# Mutating a helical minibinder against a bacterial acylphosphatase

The surface that the binder covered on this bacterial acylphosphatase consisted of a glycine-containing loop, the helix that follows it, and the edge of a neighbouring proline-bearing loop. It offered exposed backbone, aromatic rings and positively charged arginines. Nothing here was measured in the laboratory: both the structures and the effects on binding were computed.

Target sequence: MPCLHVIVHGRVQGVGFRYFARHEARQRRLTGWVRNRPDGTVEAAARGSAPDLEHWIAALRSGPPAARVDRIERDEREIAGADDEFAIVD

Starting sequence of the 90-residue binder: LSRRARGDRRFARRVRRPIRRLARLVAGSEELRRRFAIDVADLVNFYLARILKALPRLGSDEELDAVVEREAAKFVRELTASVRELLAAQ

Predicted complex (target, then binder):
Amino acid sequence: MPCLHVIVHGRVQGVGFRYFARHEARQRRLTGWVRNRPDGTVEAAARGSAPDLEHWIAALRSGPPAARVDRIERDEREIAGADDEFAIVD
Amino acid sequence: LSRRARGDRRFARRVRRPIRRLARLVAGSEELRRRFAIDVADLVNFYLARILKALPRLGSDEELDAVVEREAAKFVRELTASVRELLAAQ
């Protein structure tokens, strides 16, 4: 199954985004992780079916109510930890 | 020990002791204070949004109490997990 790496830009830290991303990923049975970066972005890796990944990305674009998502960078690549139960990491 | 006494000791172990340890650690580091504040804001925003989403569908004060109690319990579990992860990283 494909693996995506994403960087989410905007007002995305401290607004519930990591918990939102994990919730949406687990609902779609995606594996992977999400974390806050020191530069104010949210970084994630997810593995699953292409349709489930696209639905998950669409959910991230909307974000939780307190978020403003300005841009999502994404690329397909293998990333360490992407096969684990989806978790918030450091 | 009685059921209540065992519950109190379990709560102290799961919540009270880790929070006291974190408070001391955070008091000694401005960076940890900022990170913890961001993590708490994430949790608050996520669980508040879940409660607010449920409000229009509620039909009684009892249903409101049940939703708030359920989400508050999840918040406590997530906060405790976040505190444990932060302490483990030190």

In the starting model, the binder's second helix lay across this surface. Its Ile38 rested against target Gln13, and its Ala41 against target Gly14. Binder Asp42 hydrogen-bonded to the backbone of target Gly14, Val15 and Gly16 and, like binder Asp39, formed a salt bridge with target Arg18. Binder Asn45 also met that loop, while binder Leu43 and Phe46 faced the target's helix and binder Ala49 touched target Pro65. From the third helix, binder Glu78 reached target Tyr19 and Arg22.

Each variant was built on, and compared with, the parent sequence, meaning the best design up to that point.

## The second helix against the glycine loop

Ile38Thr with Phe46Ile: a far worse binder in the prediction. In the parent, Ile38 lay against target Gln13 and Phe46 sat among target Tyr19, Phe20 and His23. The variant could not be placed on the target with confidence, so its contacts were unknown. Both mutations removed nonpolar surface, a plausible cause of the loss, although this variant could not separate their effects.

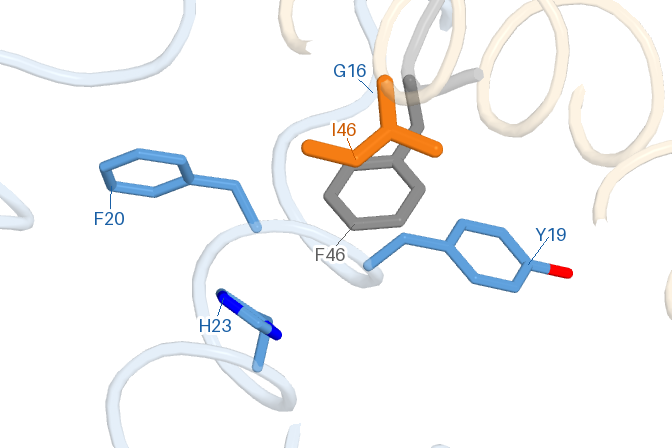
Phe46Ile beside target Tyr19, Phe20 and His23, with the old side chain in gray, the new one in orange and the target's residues in blue. These views use one predicted model apiece and draw its polar contacts as dashes; the text counts only contacts that most of the models share.

Against the parent sequence, Ala41Glu, Asn45Tyr and Ser82Trp together likely lost on binding, and heavily. Ala41 had touched target Gly14, Asn45 had hydrogen-bonded to that glycine's backbone and leaned on target Val15, and Ser82 had made no lasting contact. No reliable complex emerged for the variant. Every replacement was larger than the original, so crowding against the loop may have contributed.

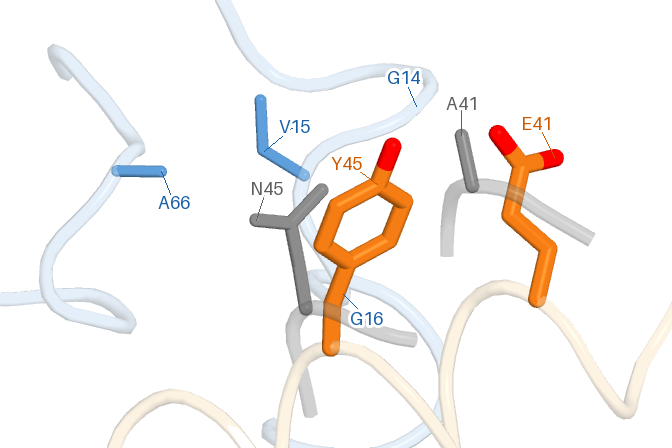
Asn45Tyr and Ala41Glu with target Gly14, Val15, Gly16 and Ala66.

The predicted change in binding for Asp42Gln was a large decrease. Besides its backbone hydrogen bonds and its salt bridge to target Arg18, Asp42 had nestled against target Gly14, Gly16 and Tyr19. Backbone NH groups at the start of a helix make a favourable site for an anion, especially with an arginine nearby. Glutamine is neutral and longer, which probably explains why the variant had no well-defined position on the target.

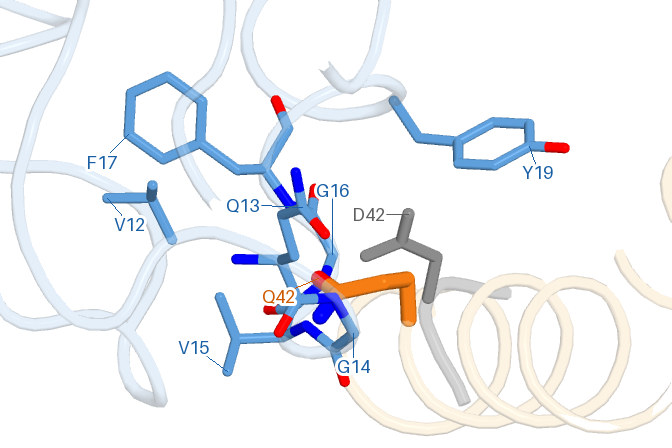
Asp42Gln, overlaid on the parent's pose, with target Val12 through Phe17 and Tyr19.

With Asp42Thr in place, the binder was predicted to hold the target far more loosely, and its placement was again uncertain. Threonine is short and can hydrogen-bond, so excess length could not account for both results at this position. Its hydroxyl presumably could not stand in for a carboxylate that engaged the target's loop backbone and Arg18 at once.

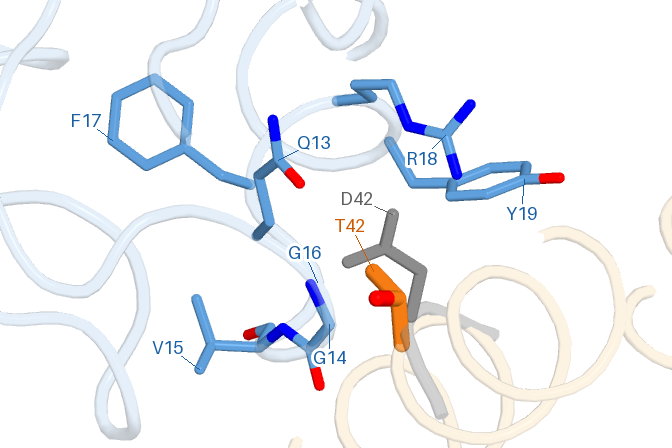
Asp42Thr, overlaid on the parent's pose, with target Gln13 through Tyr19.

For the Ile38Tyr variant, predicted affinity fell relative to the parent, plainly but less steeply than with the Asp42 mutations. Isoleucine had rested on target Gln13, whereas the tyrosine variant gave no trustworthy arrangement to inspect. A broad, rigid ring may have fitted poorly at this edge of the loop.

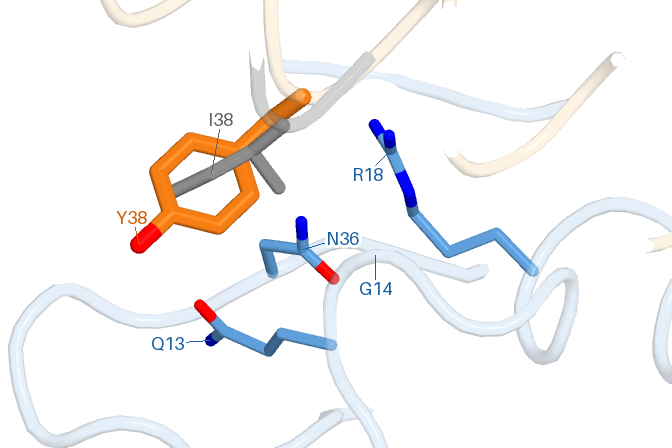
Ile38Tyr with target Gln13, Gly14, Arg18 and Asn36.

The sequence containing Asp42His was predicted to bind far more loosely, and no dependable bound structure was found. Histidine is bulkier than aspartate and offers no negative charge to the target's backbone NH groups or Arg18. An amide, a hydroxyl and an imidazole had now fared alike, suggesting that the site needed a compact anion and that polarity alone was insufficient.

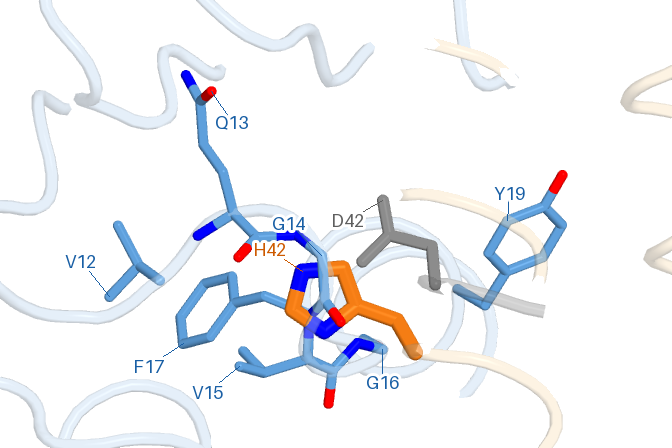
Asp42His, overlaid on the parent's pose, with target Val12 through Phe17 and Tyr19.

## The aromatic patch and the flanks of the loop

Phe46Ile on its own: a far worse binder, by computation. Without the ring that had lain against target Tyr19, Phe20 and His23, the binder could not be positioned reliably. This mutation was therefore enough to cause a large loss without Ile38Thr. Isoleucine is also hydrophobic, so the patch probably depended on phenylalanine's reach and flat face. The starting design remained the parent.

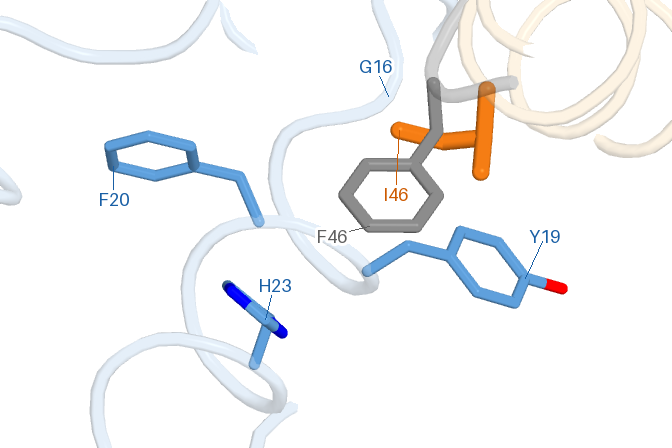
Phe46Ile as a single mutation, with target Gly16, Tyr19, Phe20 and His23.

Against the parent sequence, Ile38Met with Asn45His likely won on binding, and both mutations were carried forward. Met38 kept the contact with target Gln13 and extended it to Gly14. His45 gave up the hydrogen bond to the backbone of target Gly14, but stayed against Val15 and reached Ala66 in the neighbouring target loop. Flexible methionine may have settled where tyrosine could not, and the histidine ring may have repaid the lost hydrogen bond by spanning both loops. Neither mutation was tested alone.

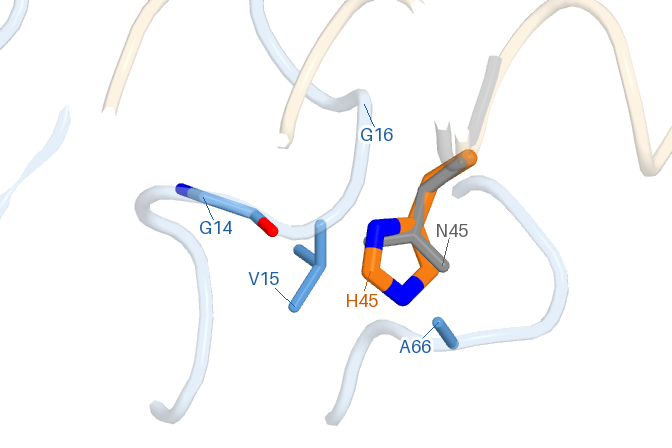
Asn45His with target Gly14, Val15, Gly16 and Ala66.

## Around target Arg18 and the C-terminus

The computed change in binding for Asp39Trp with Ser82Val was a decrease, so the parent was kept. Trp39 lay against target Arg18, Ile88 and Asp90, but the salt bridge from Asp39 to Arg18 was gone. Val82, like the serine before it, only grazed target Tyr19, and binder His45 lost touch with target Ala66. The added surface apparently did not compensate for these losses, as might be expected in such a charged neighbourhood.

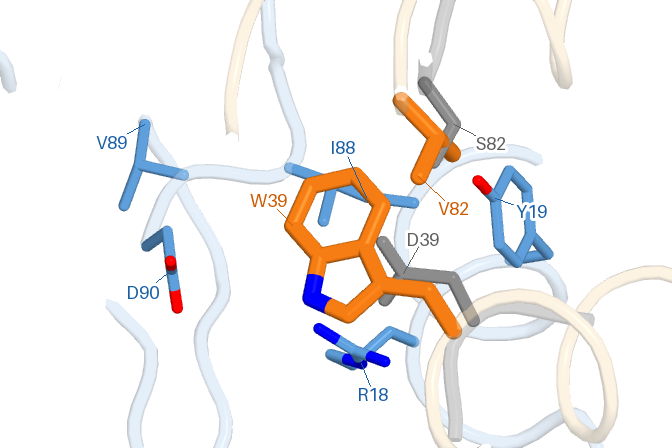
Asp39Trp and Ser82Val with target Arg18, Tyr19, Ile88, Val89 and Asp90.

Once Arg14Leu, Ser82Ala and Leu86Arg were introduced, the binder was predicted to bind more tightly, and this variant became the parent. Leu86 had made no lasting contact, whereas Arg86 formed a salt bridge with target Asp90, though it also came near the positive charge of target Arg18. Ala82 still just brushed target Tyr19, and binder position 14 stayed out of the interface. Elsewhere, binder Asp42 lost its close packing with target Gly14, as did binder Glu78 with target Tyr19. The new salt bridge was the most visible explanation, but alanine's preference for helices or the change at position 14 could also have helped.

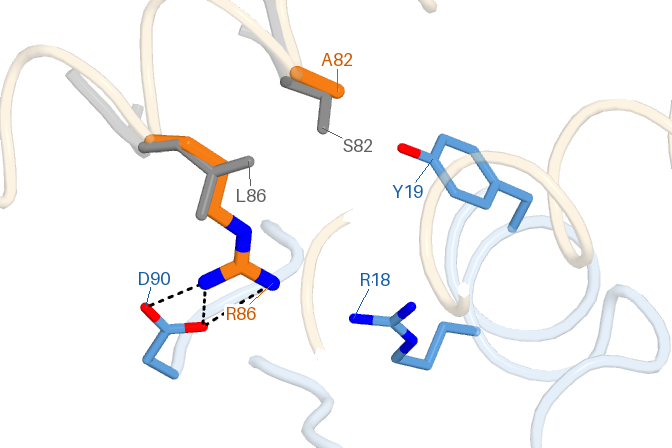
Leu86Arg and Ser82Ala with target Arg18, Tyr19 and Asp90.

For the Glu85Arg variant, modelled affinity stayed about level with the parent, and the mutation was not kept. Glu85 had had no regular partner on the target. Arg85 hydrogen-bonded to target Tyr19 and lay against target Ile88 and Val89, and the packing just lost by binder Asp42 and Glu78 returned. However, Arg85 put another positive charge near target Arg18, and repulsion may have cancelled the gains. Extra contacts did not guarantee a better prediction.

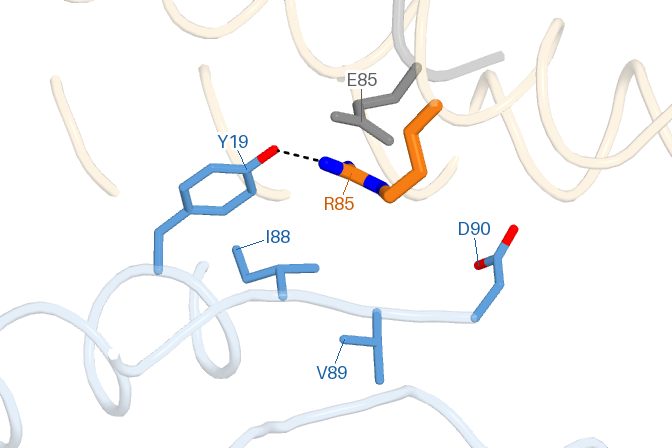
Glu85Arg with target Tyr19, Ile88, Val89 and Asp90.

## The centre of the interface

The sequence containing Ala41Ser and Phe46Met was computed to bind far more loosely. The parent's contacts, from Ala41 to target Gly14 and from Phe46 to the aromatic patch, gave way to an ill-defined complex. Methionine, like isoleucine, lacks a ring, which fitted the idea that position 46 needed one. Serine's added hydroxyl close to the target loop might also have been costly.

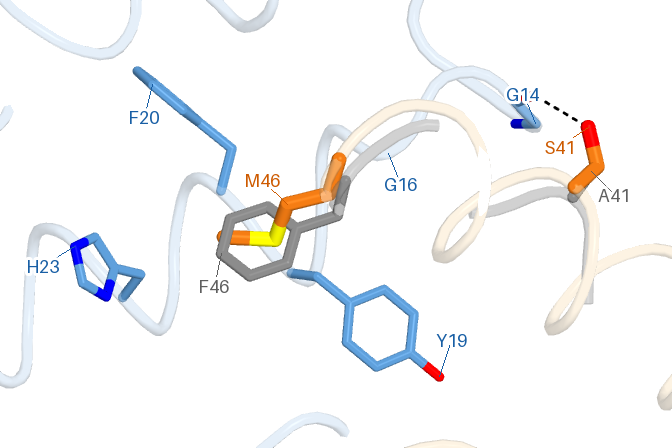
Phe46Met and Ala41Ser with target Gly14, Gly16, Tyr19, Phe20 and His23.

His45Asn, Ala82Ser and Arg86Leu, each a return to the starting residue: a far worse predicted binder. Asn45 regained its hydrogen bond to target Gly14 and still touched Val15, but did not reach Ala66. Ser82 made no lasting contact, and Leu86 gave up the salt bridge to target Asp90. Renewed packing of binder Asp42 on target Gly14 and binder Glu78 on target Tyr19 did not make up the difference. Since binder Met38 and Leu14 were still present, they evidently could not sustain the parent's advantage by themselves.

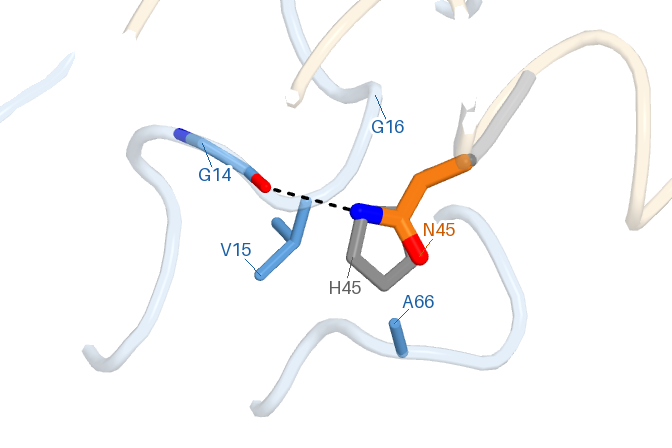
His45Asn with target Gly14, Val15, Gly16 and Ala66.

Against the parent sequence, the combination of Ala41Ile, Asp42Leu and Leu43Gln likely lost on binding by a wide margin. It enlarged the residue facing target Gly14, removed the carboxylate that held the target's loop and Arg18, and put a polar group where leucine had met target Tyr19. No credible placement resulted. Given the earlier single mutations, losing Asp42 was probably sufficient, so little could be learned about its neighbours.

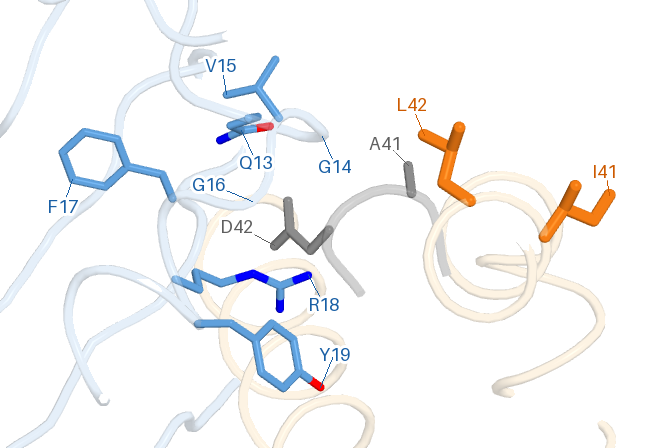
Asp42Leu and Ala41Ile, overlaid on the parent's pose, with target Gln13 through Tyr19.

## The helices behind the binding face

The predicted change in binding for Gly7Ala was an increase, and the mutation joined the parent sequence. Neither residue at this position in the binder's first helix made a lasting contact with the target. At the interface, binder Asp42 regained its packing against target Gly14 while binder Met38 lost its own, an exchange that did not explain the result. Alanine favours helices much more than glycine does, so a steadier binder fold was a reasonable inference.

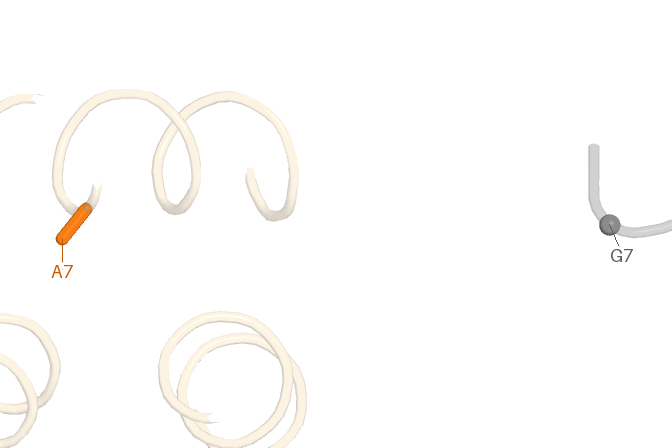
Gly7Ala, with the previous binder overlaid on the new pose and no target residue near enough to be drawn.

With the binder mutations Val15Ile and Glu69Arg in place, the design was expected to bind about as before, and the parent was retained. These positions, in the first and third helices, did not engage the target before or after. A conservative hydrophobic swap and a charge reversal were apparently tolerated together away from the interface.

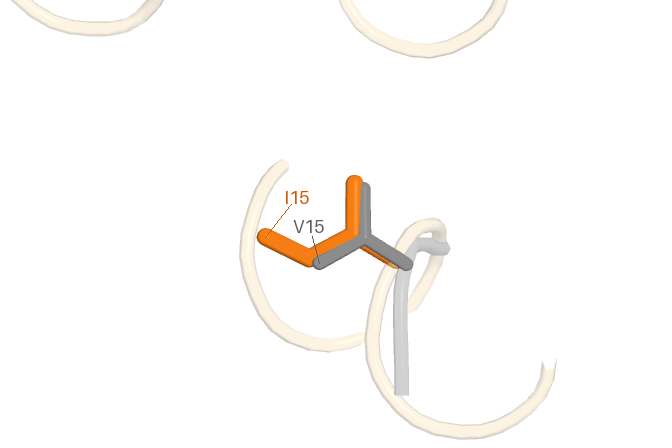
The binder's Val15Ile, with no target residue near enough to be drawn.

For the variant with Glu31Arg and Glu71His, predicted affinity stayed roughly level, and neither mutation was kept. The positions, in the binder's second and third helices, had no consistent contact with the target in either form. A hydrogen bond appeared between binder Arg50 and target His23 without evident benefit, perhaps because polar contacts at the edge of an interface compete with water.

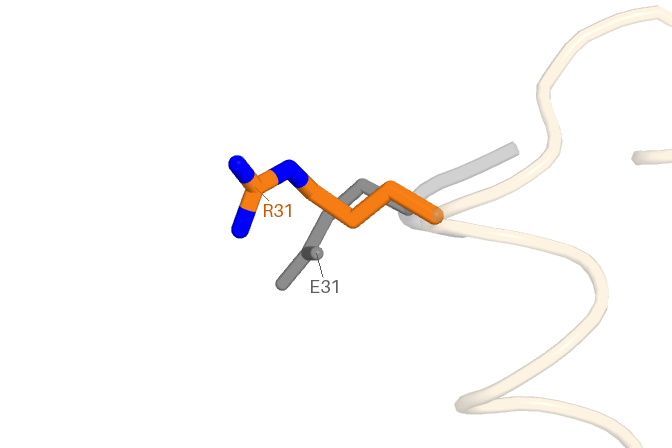
The binder's Glu31Arg, with no target residue within drawing range.

## Along the face of the second helix

The sequence containing Asp39Phe, His45Tyr and Phe46Met bound far more loosely in the prediction. The original residues had supplied a salt bridge to target Arg18, contact with target Val15 and Ala66, and the ring against the aromatic patch. The variant's position was too uncertain to show what replaced them. Each mutation repeated or resembled one from an earlier unfavourable variant, so the blame could not be assigned to any one.

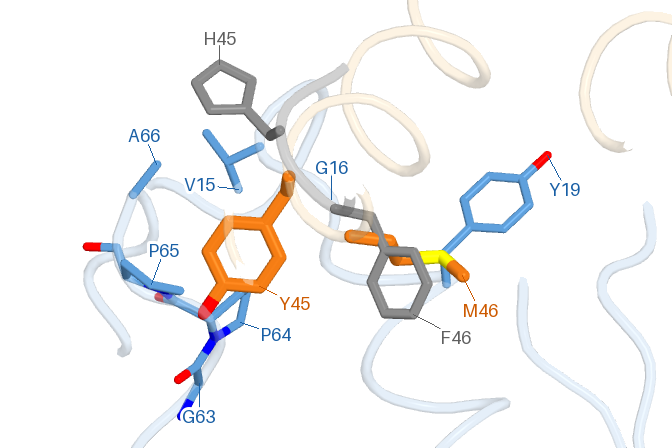
Phe46Met and His45Tyr, overlaid on the parent's pose, with target Val15, Gly16, Tyr19 and Gly63 through Ala66.

Arg35Met with Ala41Ile and Leu43Val: a far worse binder as modelled, leaving the parent unchanged. In the parent, binder Arg35 lay against target Asp90 and formed a salt bridge with it, and Met35 did neither. Ile41 still touched target Gly14 and Val43 still touched target Tyr19, but binder Met38 lost contact with target Gln13 and binder His45 with target Ala66. A bulkier residue at position 41 may have propped the helix away from the loop, although the missing salt bridge or the shorter side chain at position 43 could have mattered as much.

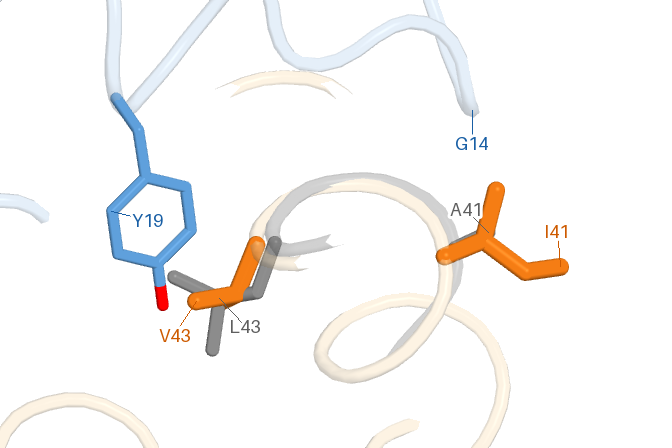
Ala41Ile and Leu43Val with target Gly14 and Tyr19.

## The interface as a whole

The best design was the parent established by Gly7Ala. It carried Gly7Ala, Arg14Leu, Ile38Met, Asn45His, Ser82Ala and Leu86Arg, was predicted to bind far better than the starting design, and had a confidently modelled interface.

Final sequence: LSRRARADRRFARLVRRPIRRLARLVAGSEELRRRFAMDVADLVHFYLARILKALPRLGSDEELDAVVEREAAKFVRELTAAVRERLAAQ

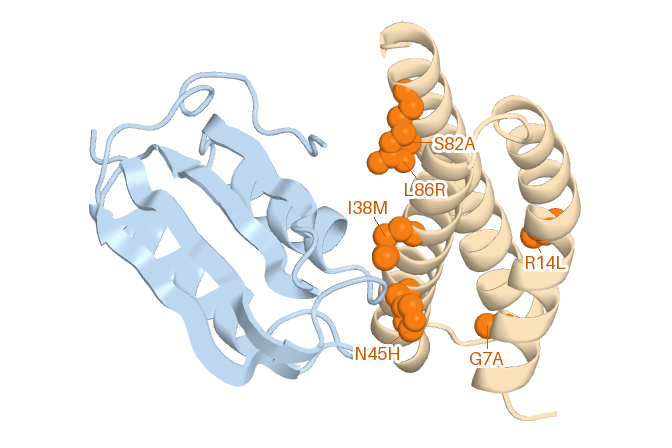
The whole final complex, with the target in pale blue, the binder in pale orange and the side chains that differ from the start as orange spheres.

Above all, the predictions favoured an aspartate at binder position 42, facing the target's loop backbone and Arg18, and a phenylalanine at position 46, against target Tyr19, Phe20 and His23. Single mutations supported both. The evidence around them came mostly from combined mutations. It favoured a small alanine at binder position 41, leucine at 43, a flexible nonpolar chain at 38, and a histidine at 45 that reached target Val15 and Ala66.

At the rim, the best model paired opposite charges: binder Asp39 with target Arg18, binder Arg35 and Arg86 with target Asp90, and the unmutated binder Glu78 with target Arg22. Behind the interface, the predictions preferred alanine to glycine at position 7. They argued against neutral replacements for Asp42, non-aromatic replacements for Phe46 and tyrosine at position 38. More tentatively, they disfavoured added bulk at position 41 and the exchange of rim salt bridges for hydrophobic side chains, and they showed no benefit from a further positive charge beside target Arg18.